The site on this BolA-like protein from Chaetothyriales poses a mixed chemical problem. An exposed helix offers an alanine and a leucine to be buried, but sets them among asparagines and arginines that need polar partners, and the strands beside it mix nonpolar and charged groups again. A binder has to cover the greasy parts without stranding the polar ones. Every structure and binding outcome described here is computed, and none has been measured.

The target sequence is: MAAPTDTAAEQTQSTTGITPDTLTSTLKSDPTLSPIHVDIQDISGGCGASFAALIVSDAFSGKSALQRNRMVNGILKKEISAVHAWTPRCVTGEQWEKMKGQGS

The starting design, a minibinder of 66 residues, is: SMREFMERLLREVKENVKDPSKAREIGRKYGKEYKKYEEAFAQPLYKIFVDSEEAEDAFLKGVKEQ

Backbone model:
């Protein structure tokens, strides 16, 4: 007579070393950037191949979009060299407040 | 259209990425239109200029001269 066994424990884990959480931690650890808010999404369906990010920091004040992008990419140089696509949106706290106030 | 403009600007920059004086000329040539869309250009231009920061700086200087 066989007894049925129900196994309820399983783990689903990404096999990549790069995730939204690892990218967020790296950005928040940088003392020069000191971001106010970081929201990073894996846009490759969880494969760790493509990411989109909203990065809010007052360190971006006075910098062009290209300069802000270079600053962030320099901090994440090791990570983004291994990633197929990386799309940061770099704004100041003031710009972020305006984005929320416009409702979109 | 923005797509046609983006394709043209990126092509000219890529073809001249090793010549800062040409990059500066391109910045002057396209600066007004580039400013309208600079966030959309930020990552594509970074990829072109990644090993040519002098040309990137020259391009941005040309944009400011407009």
């Amino acid at each position: 007579m066989a007894a049925p066994t129900d196994t309820a424990a399983e783990q689903t884990q990404s096999t990549t070393g790069i995730t939204p959480d690892t990218l967020t931690s790296t950005l928040k650890s940088d003392p020069t950037l000191s971001p106010i808010h970081v929201d990073i999404q894996d846009i490759s369906g969880g494969c760790g191949a493509s990411f989109a990010a909203l990065i809010v920091s007052d360190a971006f004040s006075g910098k062009s979009a290209l300069q802000r992008n270079r600053m962030v990419n320099g901090i994440l140089k090791k990570e983004i060299s291994a990633v197929h696509a990386w799309t940061p949106r770099c704004v100041t706290g003031e710009q972020w407040e305006k984005m929320k106030g416009q409702g979109s | 259209s923005m797509r046609e403009f983006m394709e043209r600007l990126l092509r000219e920059v890529k073809e001249n990425v090793k010549d800062p004086s040409k990059a500066r000329e391109i910045g002057r040539k396209y600066g007004k239109e580039y400013k309208k869309y600079e966030e959309a250009f930020a990552q594509p231009l970074y990829k072109i200029f990644v090993d040519s920061e002098e040309a990137e700086d020259a391009f941005l200087k040309g944009v400011k001269e407009q």

The binder meets the site with its second and third helices. Each mutant is made from, and compared with, the best design so far, which I call the reference.

With Gln43 to Ile, Glu53 to Tyr and Glu56 to Leu, the binder's predicted hold on the target loosens. In the reference, Gln43 hydrogen bonds to the target's Asn69 and Asn73, both glutamates lie against its Arg70, and Glu56 forms a salt bridge there. The mutant cannot be placed reliably. Removing those polar partners is a plausible cause, though no single change can be blamed.

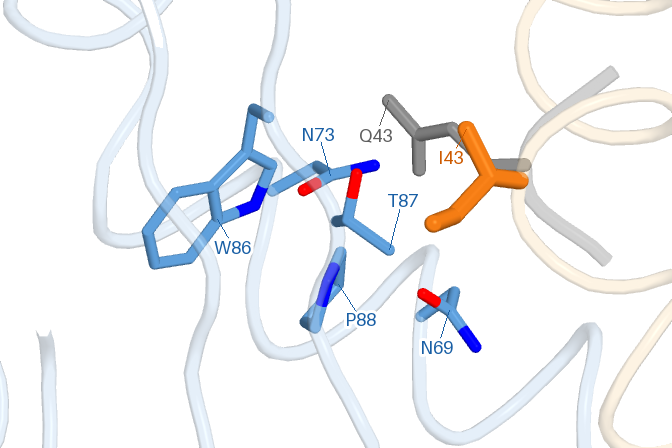
Gln43 to Ile is shown near target Asn69, Asn73 and Trp86, with the old side chain gray, the new one orange and target residues blue. Each close-up shows one of several predicted models, with close polar atoms joined by dashes; the discussion ignores those that don't recur across predictions.

Together, Glu38 to Ile, Ala42 to Tyr and Glu56 to Phe are predicted to be detrimental to binding. Glu38 and Ala42 normally rest on the target's Ala65, with Ala42 also against Asn69. No dependable binding mode emerges for the mutant. I suspect that tyrosine crowds the alanine's place, but the Glu56 salt bridge goes too.

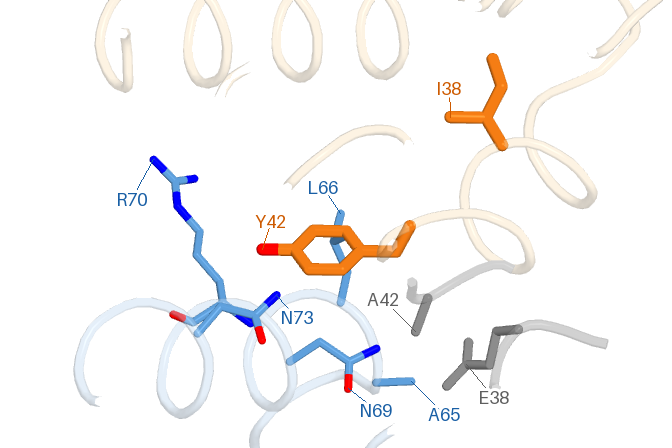
Ala42 to Tyr and Glu38 to Ile are shown with target Ala65, Leu66 and Asn69.

Applied to the reference, Val50 to Glu is about neutral for predicted binding. Valine only grazes the target's Arg70, whereas the glutamate hydrogen bonds to it through the binder's main chain. Such a bond needs no acidic side chain and brings no evident gain, so the starting design stays.

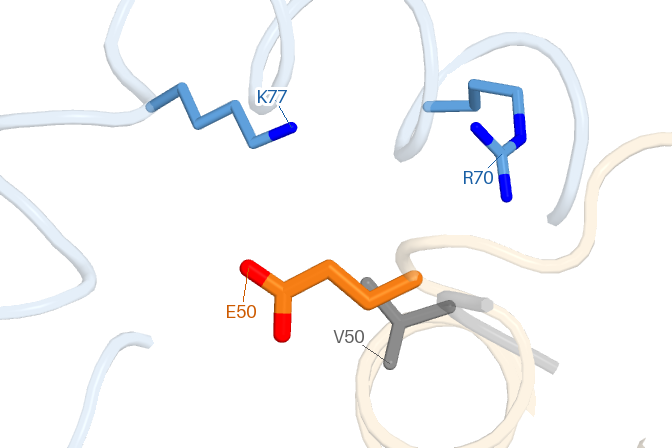
Val50 to Glu is shown with target Arg70 and Lys77.

Tyr34 to Gly is expected to make the binder less potent than the reference. The tyrosine merely brushes the target's Leu66, yet without it the docking becomes uncertain. The ring may support the binder's own fold, and glycine is also a poor helix former.

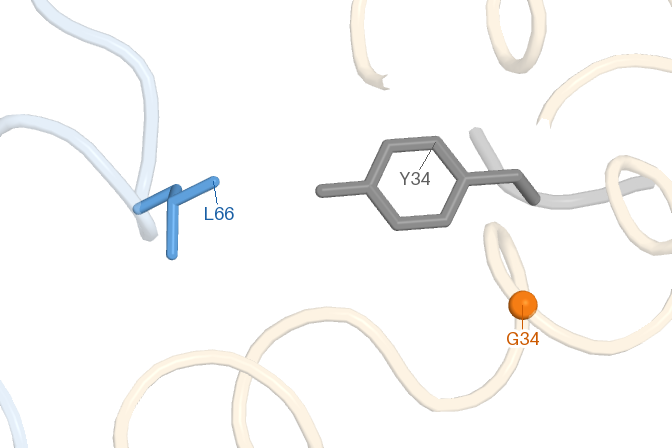
Tyr34 to Gly is shown beside target Leu66.

With Tyr34 to Phe, the modelled hold also loosens. Only the hydroxyl is removed, but again the binder has no settled position. Glycine's flexibility therefore cannot account for both results. The hydroxyl may matter, although the marginal contact with target Leu66 does not show why.

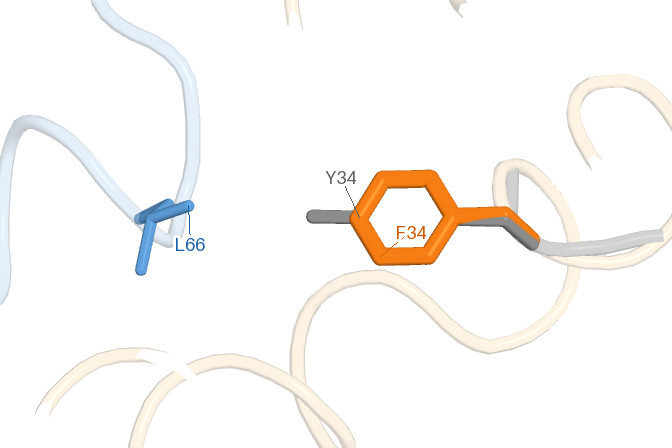
Tyr34 to Phe is laid onto the reference pose beside target Leu66.

Leu45 to Phe is predicted to harm binding. Leu45 sits against the target's Leu66, and the mutant yields no trustworthy complex. Both side chains are hydrophobic, so the likely issue is shape: a broad, rigid ring may not fit where a branched chain does.

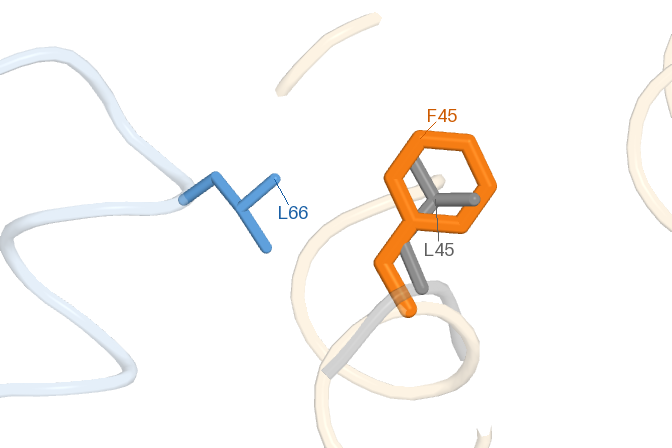
Leu45 to Phe is superimposed on the reference pose near target Leu66.

Glu39 to Phe favors binding in the prediction. The glutamate scarcely reaches the target's Ala65 and Arg89, while the phenylalanine lies against Arg89. Arginine offers a hydrocarbon stem and a flat head as well as a charge, and a ring probably makes good use of that surface. This mutant becomes the reference.

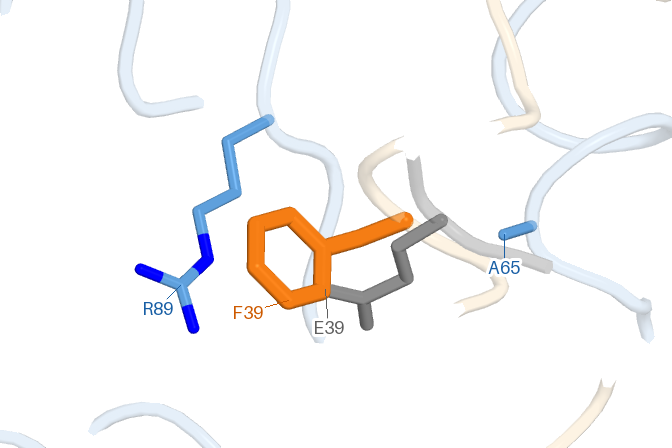
Glu39 to Phe is shown with target Ala65 and Arg89.

Gln43 to Trp is expected to render the binder far less potent. The glutamine amide hydrogen bonds to both Asn69 and Asn73 of the target, and with tryptophan no convincing arrangement is found. An indole is much bulkier and lacks the amide's acceptor oxygen, so it presumably cannot serve the same pair.

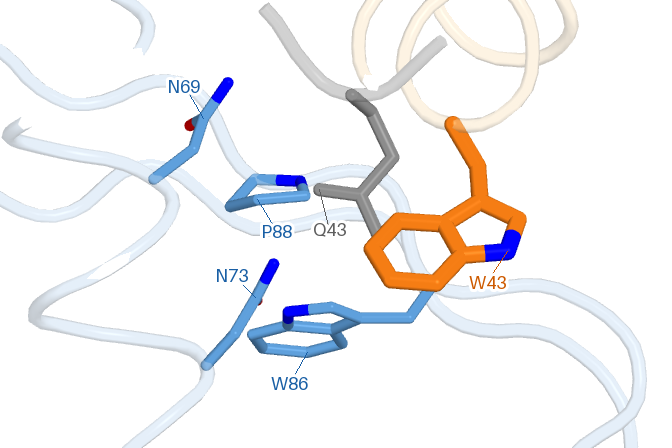
Gln43 to Trp is shown among target Asn69, Asn73, Trp86 and Pro88.

With Val50 to Lys and Glu53 to Lys, the computed hold tightens. Lys50 makes a main-chain hydrogen bond to the target's Arg70, and Lys53 still leans on that arginine, though it gives up the salt bridge Glu53 makes in the current reference. The contacts do not really explain the gain, since Glu50 makes the same kind of bond to no effect. Both lysines are carried forward.

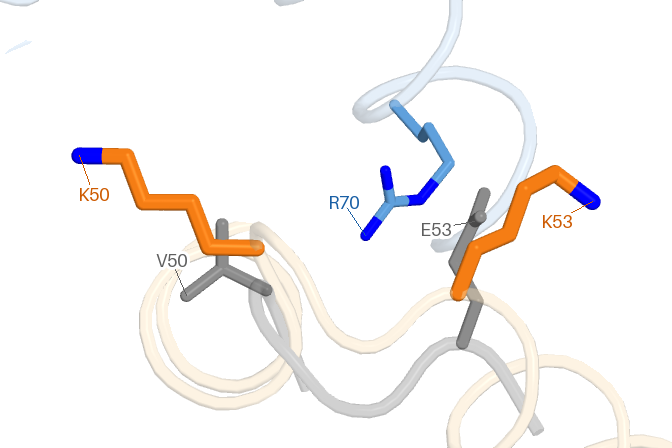
Glu53 to Lys and Val50 to Lys are shown around target Arg70.

Phe39 to Met with Leu60 to Gly is predicted to be strongly detrimental. Phe39, now resting on the target's Ala65, gives way to a methionine against Arg89 and Val91, and binder Glu38 gains a hydrogen bond to the Ala65 backbone. Meanwhile, glycine abandons the contacts of Leu60 with target Leu66 and Gln67. That lost packing seems the likelier cause, though the changes are not separated.

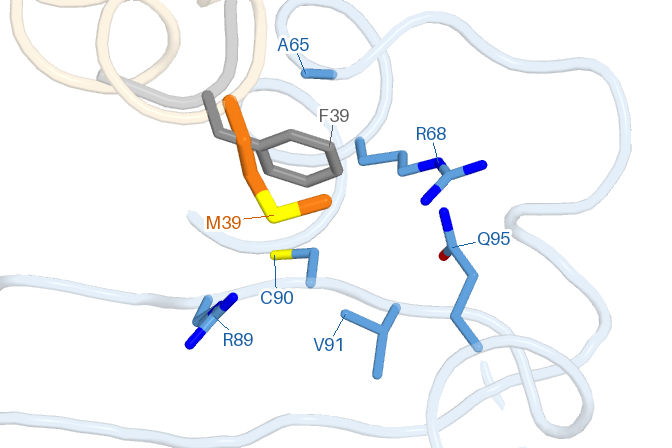
Phe39 to Met is shown with target Ala65, Arg89 and Val91.

Applied to the reference, Phe39 to Glu and Glu56 to Gln heavily disfavor modelled binding. Position 39 trades packing against the target's Ala65 for a salt bridge with Arg89, while position 56 trades its salt bridge with Arg70 for a hydrogen bond. The new ion pair apparently does not repay what is lost.

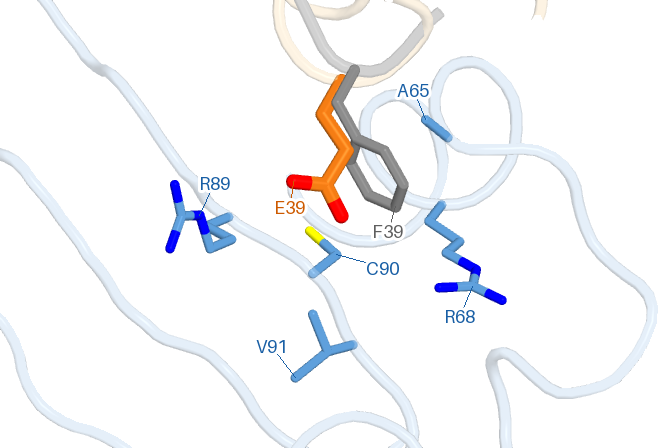
Phe39 to Glu is shown near target Ala65, Arg68 and Arg89.

Phe41 to Leu is expected to make the binder more potent. Neither residue keeps any lasting contact with the target, but binder Glu38 gains a hydrogen bond to the backbone of target Ala65. The effect is presumably indirect, perhaps a small adjustment in how the second helix sits. Leu41 joins the reference.

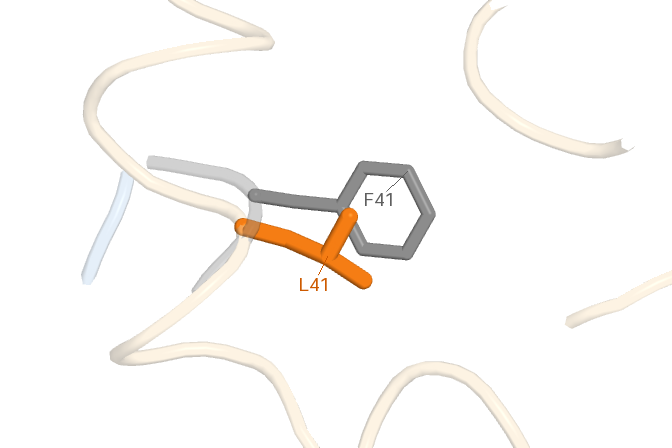
Phe41 to Leu is shown with no target residue near enough to draw.

With Leu60 to Ser, the predicted hold loosens sharply. Leucine covers the target's Ser64, Leu66 and Gln67, whereas serine hardly reaches Leu66, and the bond from binder Glu38 to Ala65 disappears as well. This isolates position 60 and, in keeping with the glycine mutant, suggests that it needs hydrophobic bulk.

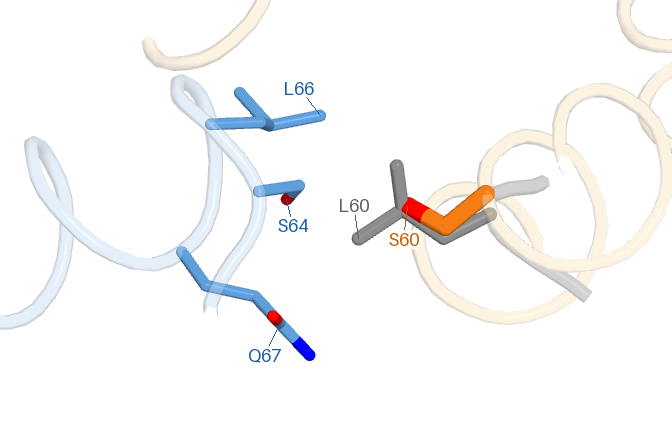
Leu60 to Ser is shown with target Ser64, Leu66 and Gln67.

Asp19 to Asn, Lys47 to Glu and Phe49 to Leu are together predicted to benefit binding. Position 19, in a loop, and position 47, on the second helix, have no stable target contact before or after. Phe49 lies against the target's Leu66, while Leu49 instead hydrogen bonds to Arg70 through its main chain. The credit cannot be divided, and all three changes are kept.

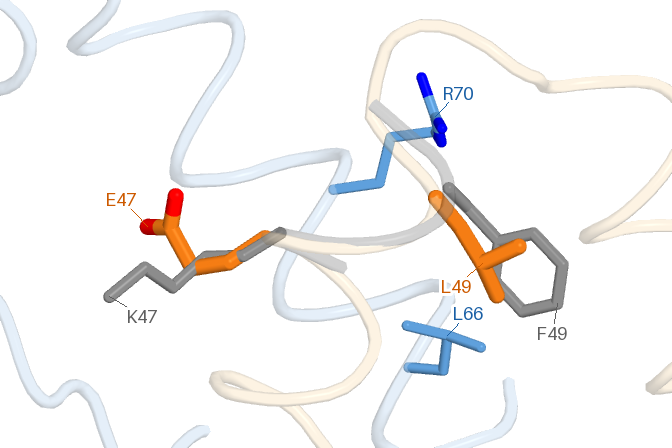
Phe49 to Leu and Lys47 to Glu are shown with target Leu66 and Arg70.

Glu38 to Asp with Ala42 to Gly greatly disfavors computed binding. Aspartate keeps the hydrogen bond and packing at the target's Ala65 and adds contact with Ser64. Glycine, however, only skims Ala65 and Asn69, where the alanine methyl sits snugly. Losing that methyl, along with some helix stability, is my preferred explanation, but the shorter acid may contribute.

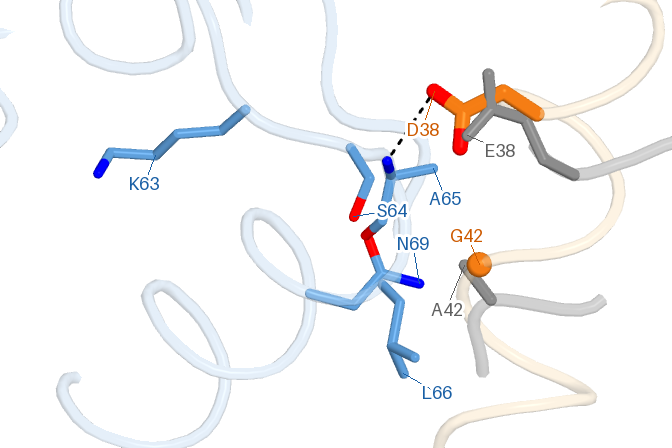
Glu38 to Asp and Ala42 to Gly are shown with target Ser64, Ala65 and Asn69.

Phe39 to Glu and Lys53 to Glu are expected to leave the binder much less potent. Glu39 again pairs with the target's Arg89, at the cost of the ring's contacts with Ala65 and Val91, and Glu53 makes only glancing contact with Arg70, where lysine packs. Placing acids near arginines looks sensible, but here the packing seems to be worth more.

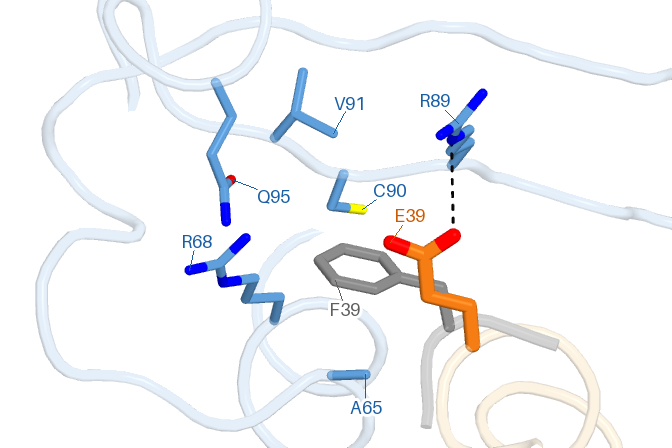
Phe39 to Glu is shown with target Ala65, Arg89 and Val91.

With Gln43 to Asp, the modelled hold becomes far looser. Glutamine bonds to the target's Asn69 and Asn73 and rests against Trp86 and Pro88. Aspartate loses both bonds and only brushes Asn69, Thr87 and Pro88, while binder Ala42 also comes off Asn69. Polarity alone seems insufficient without glutamine's reach and its ability to donate hydrogen bonds.

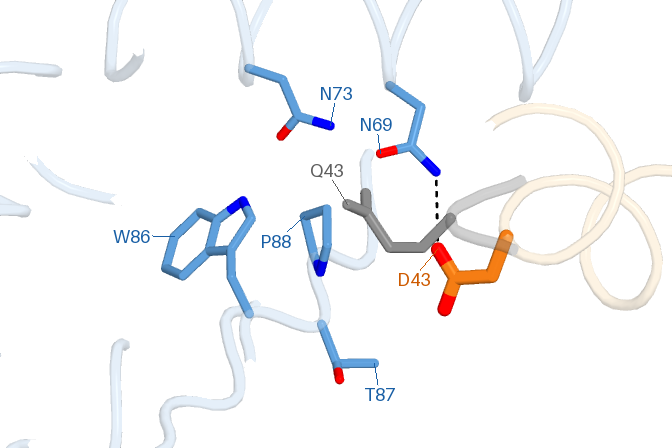
Gln43 to Asp is shown among target Asn69, Asn73, Trp86 and Pro88.

Glu56 to Gln is predicted to be detrimental to binding. The glutamine retains the packing against target Leu66 and Arg70, but a neutral hydrogen bond replaces the salt bridge. Because the two side chains are nearly the same shape, the charge itself probably matters here.

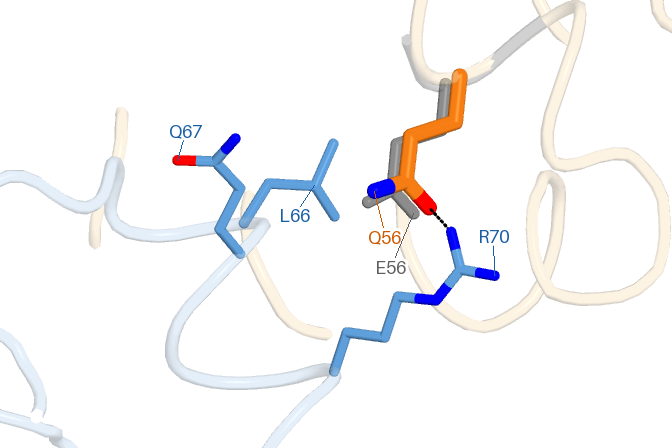
Glu56 to Gln is shown with target Leu66, Gln67 and Arg70.

The best design overall carries Asp19 to Asn, Glu39 to Phe, Phe41 to Leu, Lys47 to Glu, Phe49 to Leu, Val50 to Lys and Glu53 to Lys. It is predicted to bind far better than the starting design, and its interface is modelled with confidence.

Its sequence is: SMREFMERLLREVKENVKNPSKAREIGRKYGKEYKKYEFALAQPLYEILKDSKEAEDAFLKGVKEQ

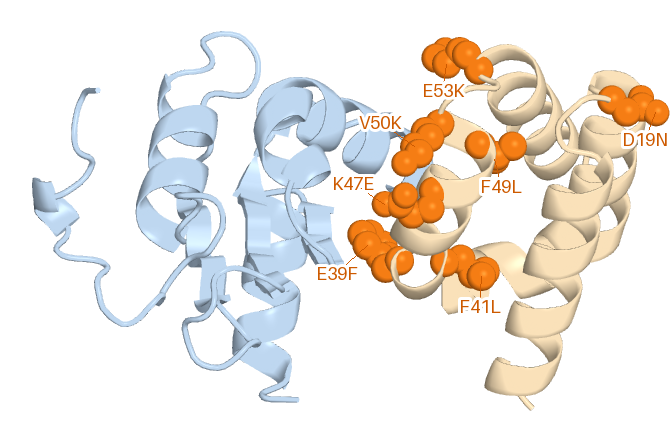
The whole final complex is shown with the target pale blue, the binder pale orange and the side chains that differ from the start as orange spheres.

What the predictions favor against this target is close nonpolar packing around a few well-placed polar groups. The target's Leu66 is best covered by leucines at binder positions 45 and 60. Its Ala65 takes the small Ala42, a backbone-directed hydrogen bond from Glu38, and the ring of Phe39, which also reaches Val91. Its Asn69 and Asn73 call for the long, neutral amide of Gln43. Its Arg70 prefers a negative charge at binder position 56, and is further surrounded by Tyr46, Lys53 and the main chain of residues 49 and 50. Away from the main contacts, tyrosine is favored at position 34 and leucine at 41.

The predictions argue against shrinking Leu60, putting a ring at 45, or replacing Gln43 with something bulky, greasy or short. Less directly, they warn against changing the size of Ala42. They also discourage answering every target arginine with an acid: a carboxylate is favored at position 56, but at 39 an aromatic ring does better.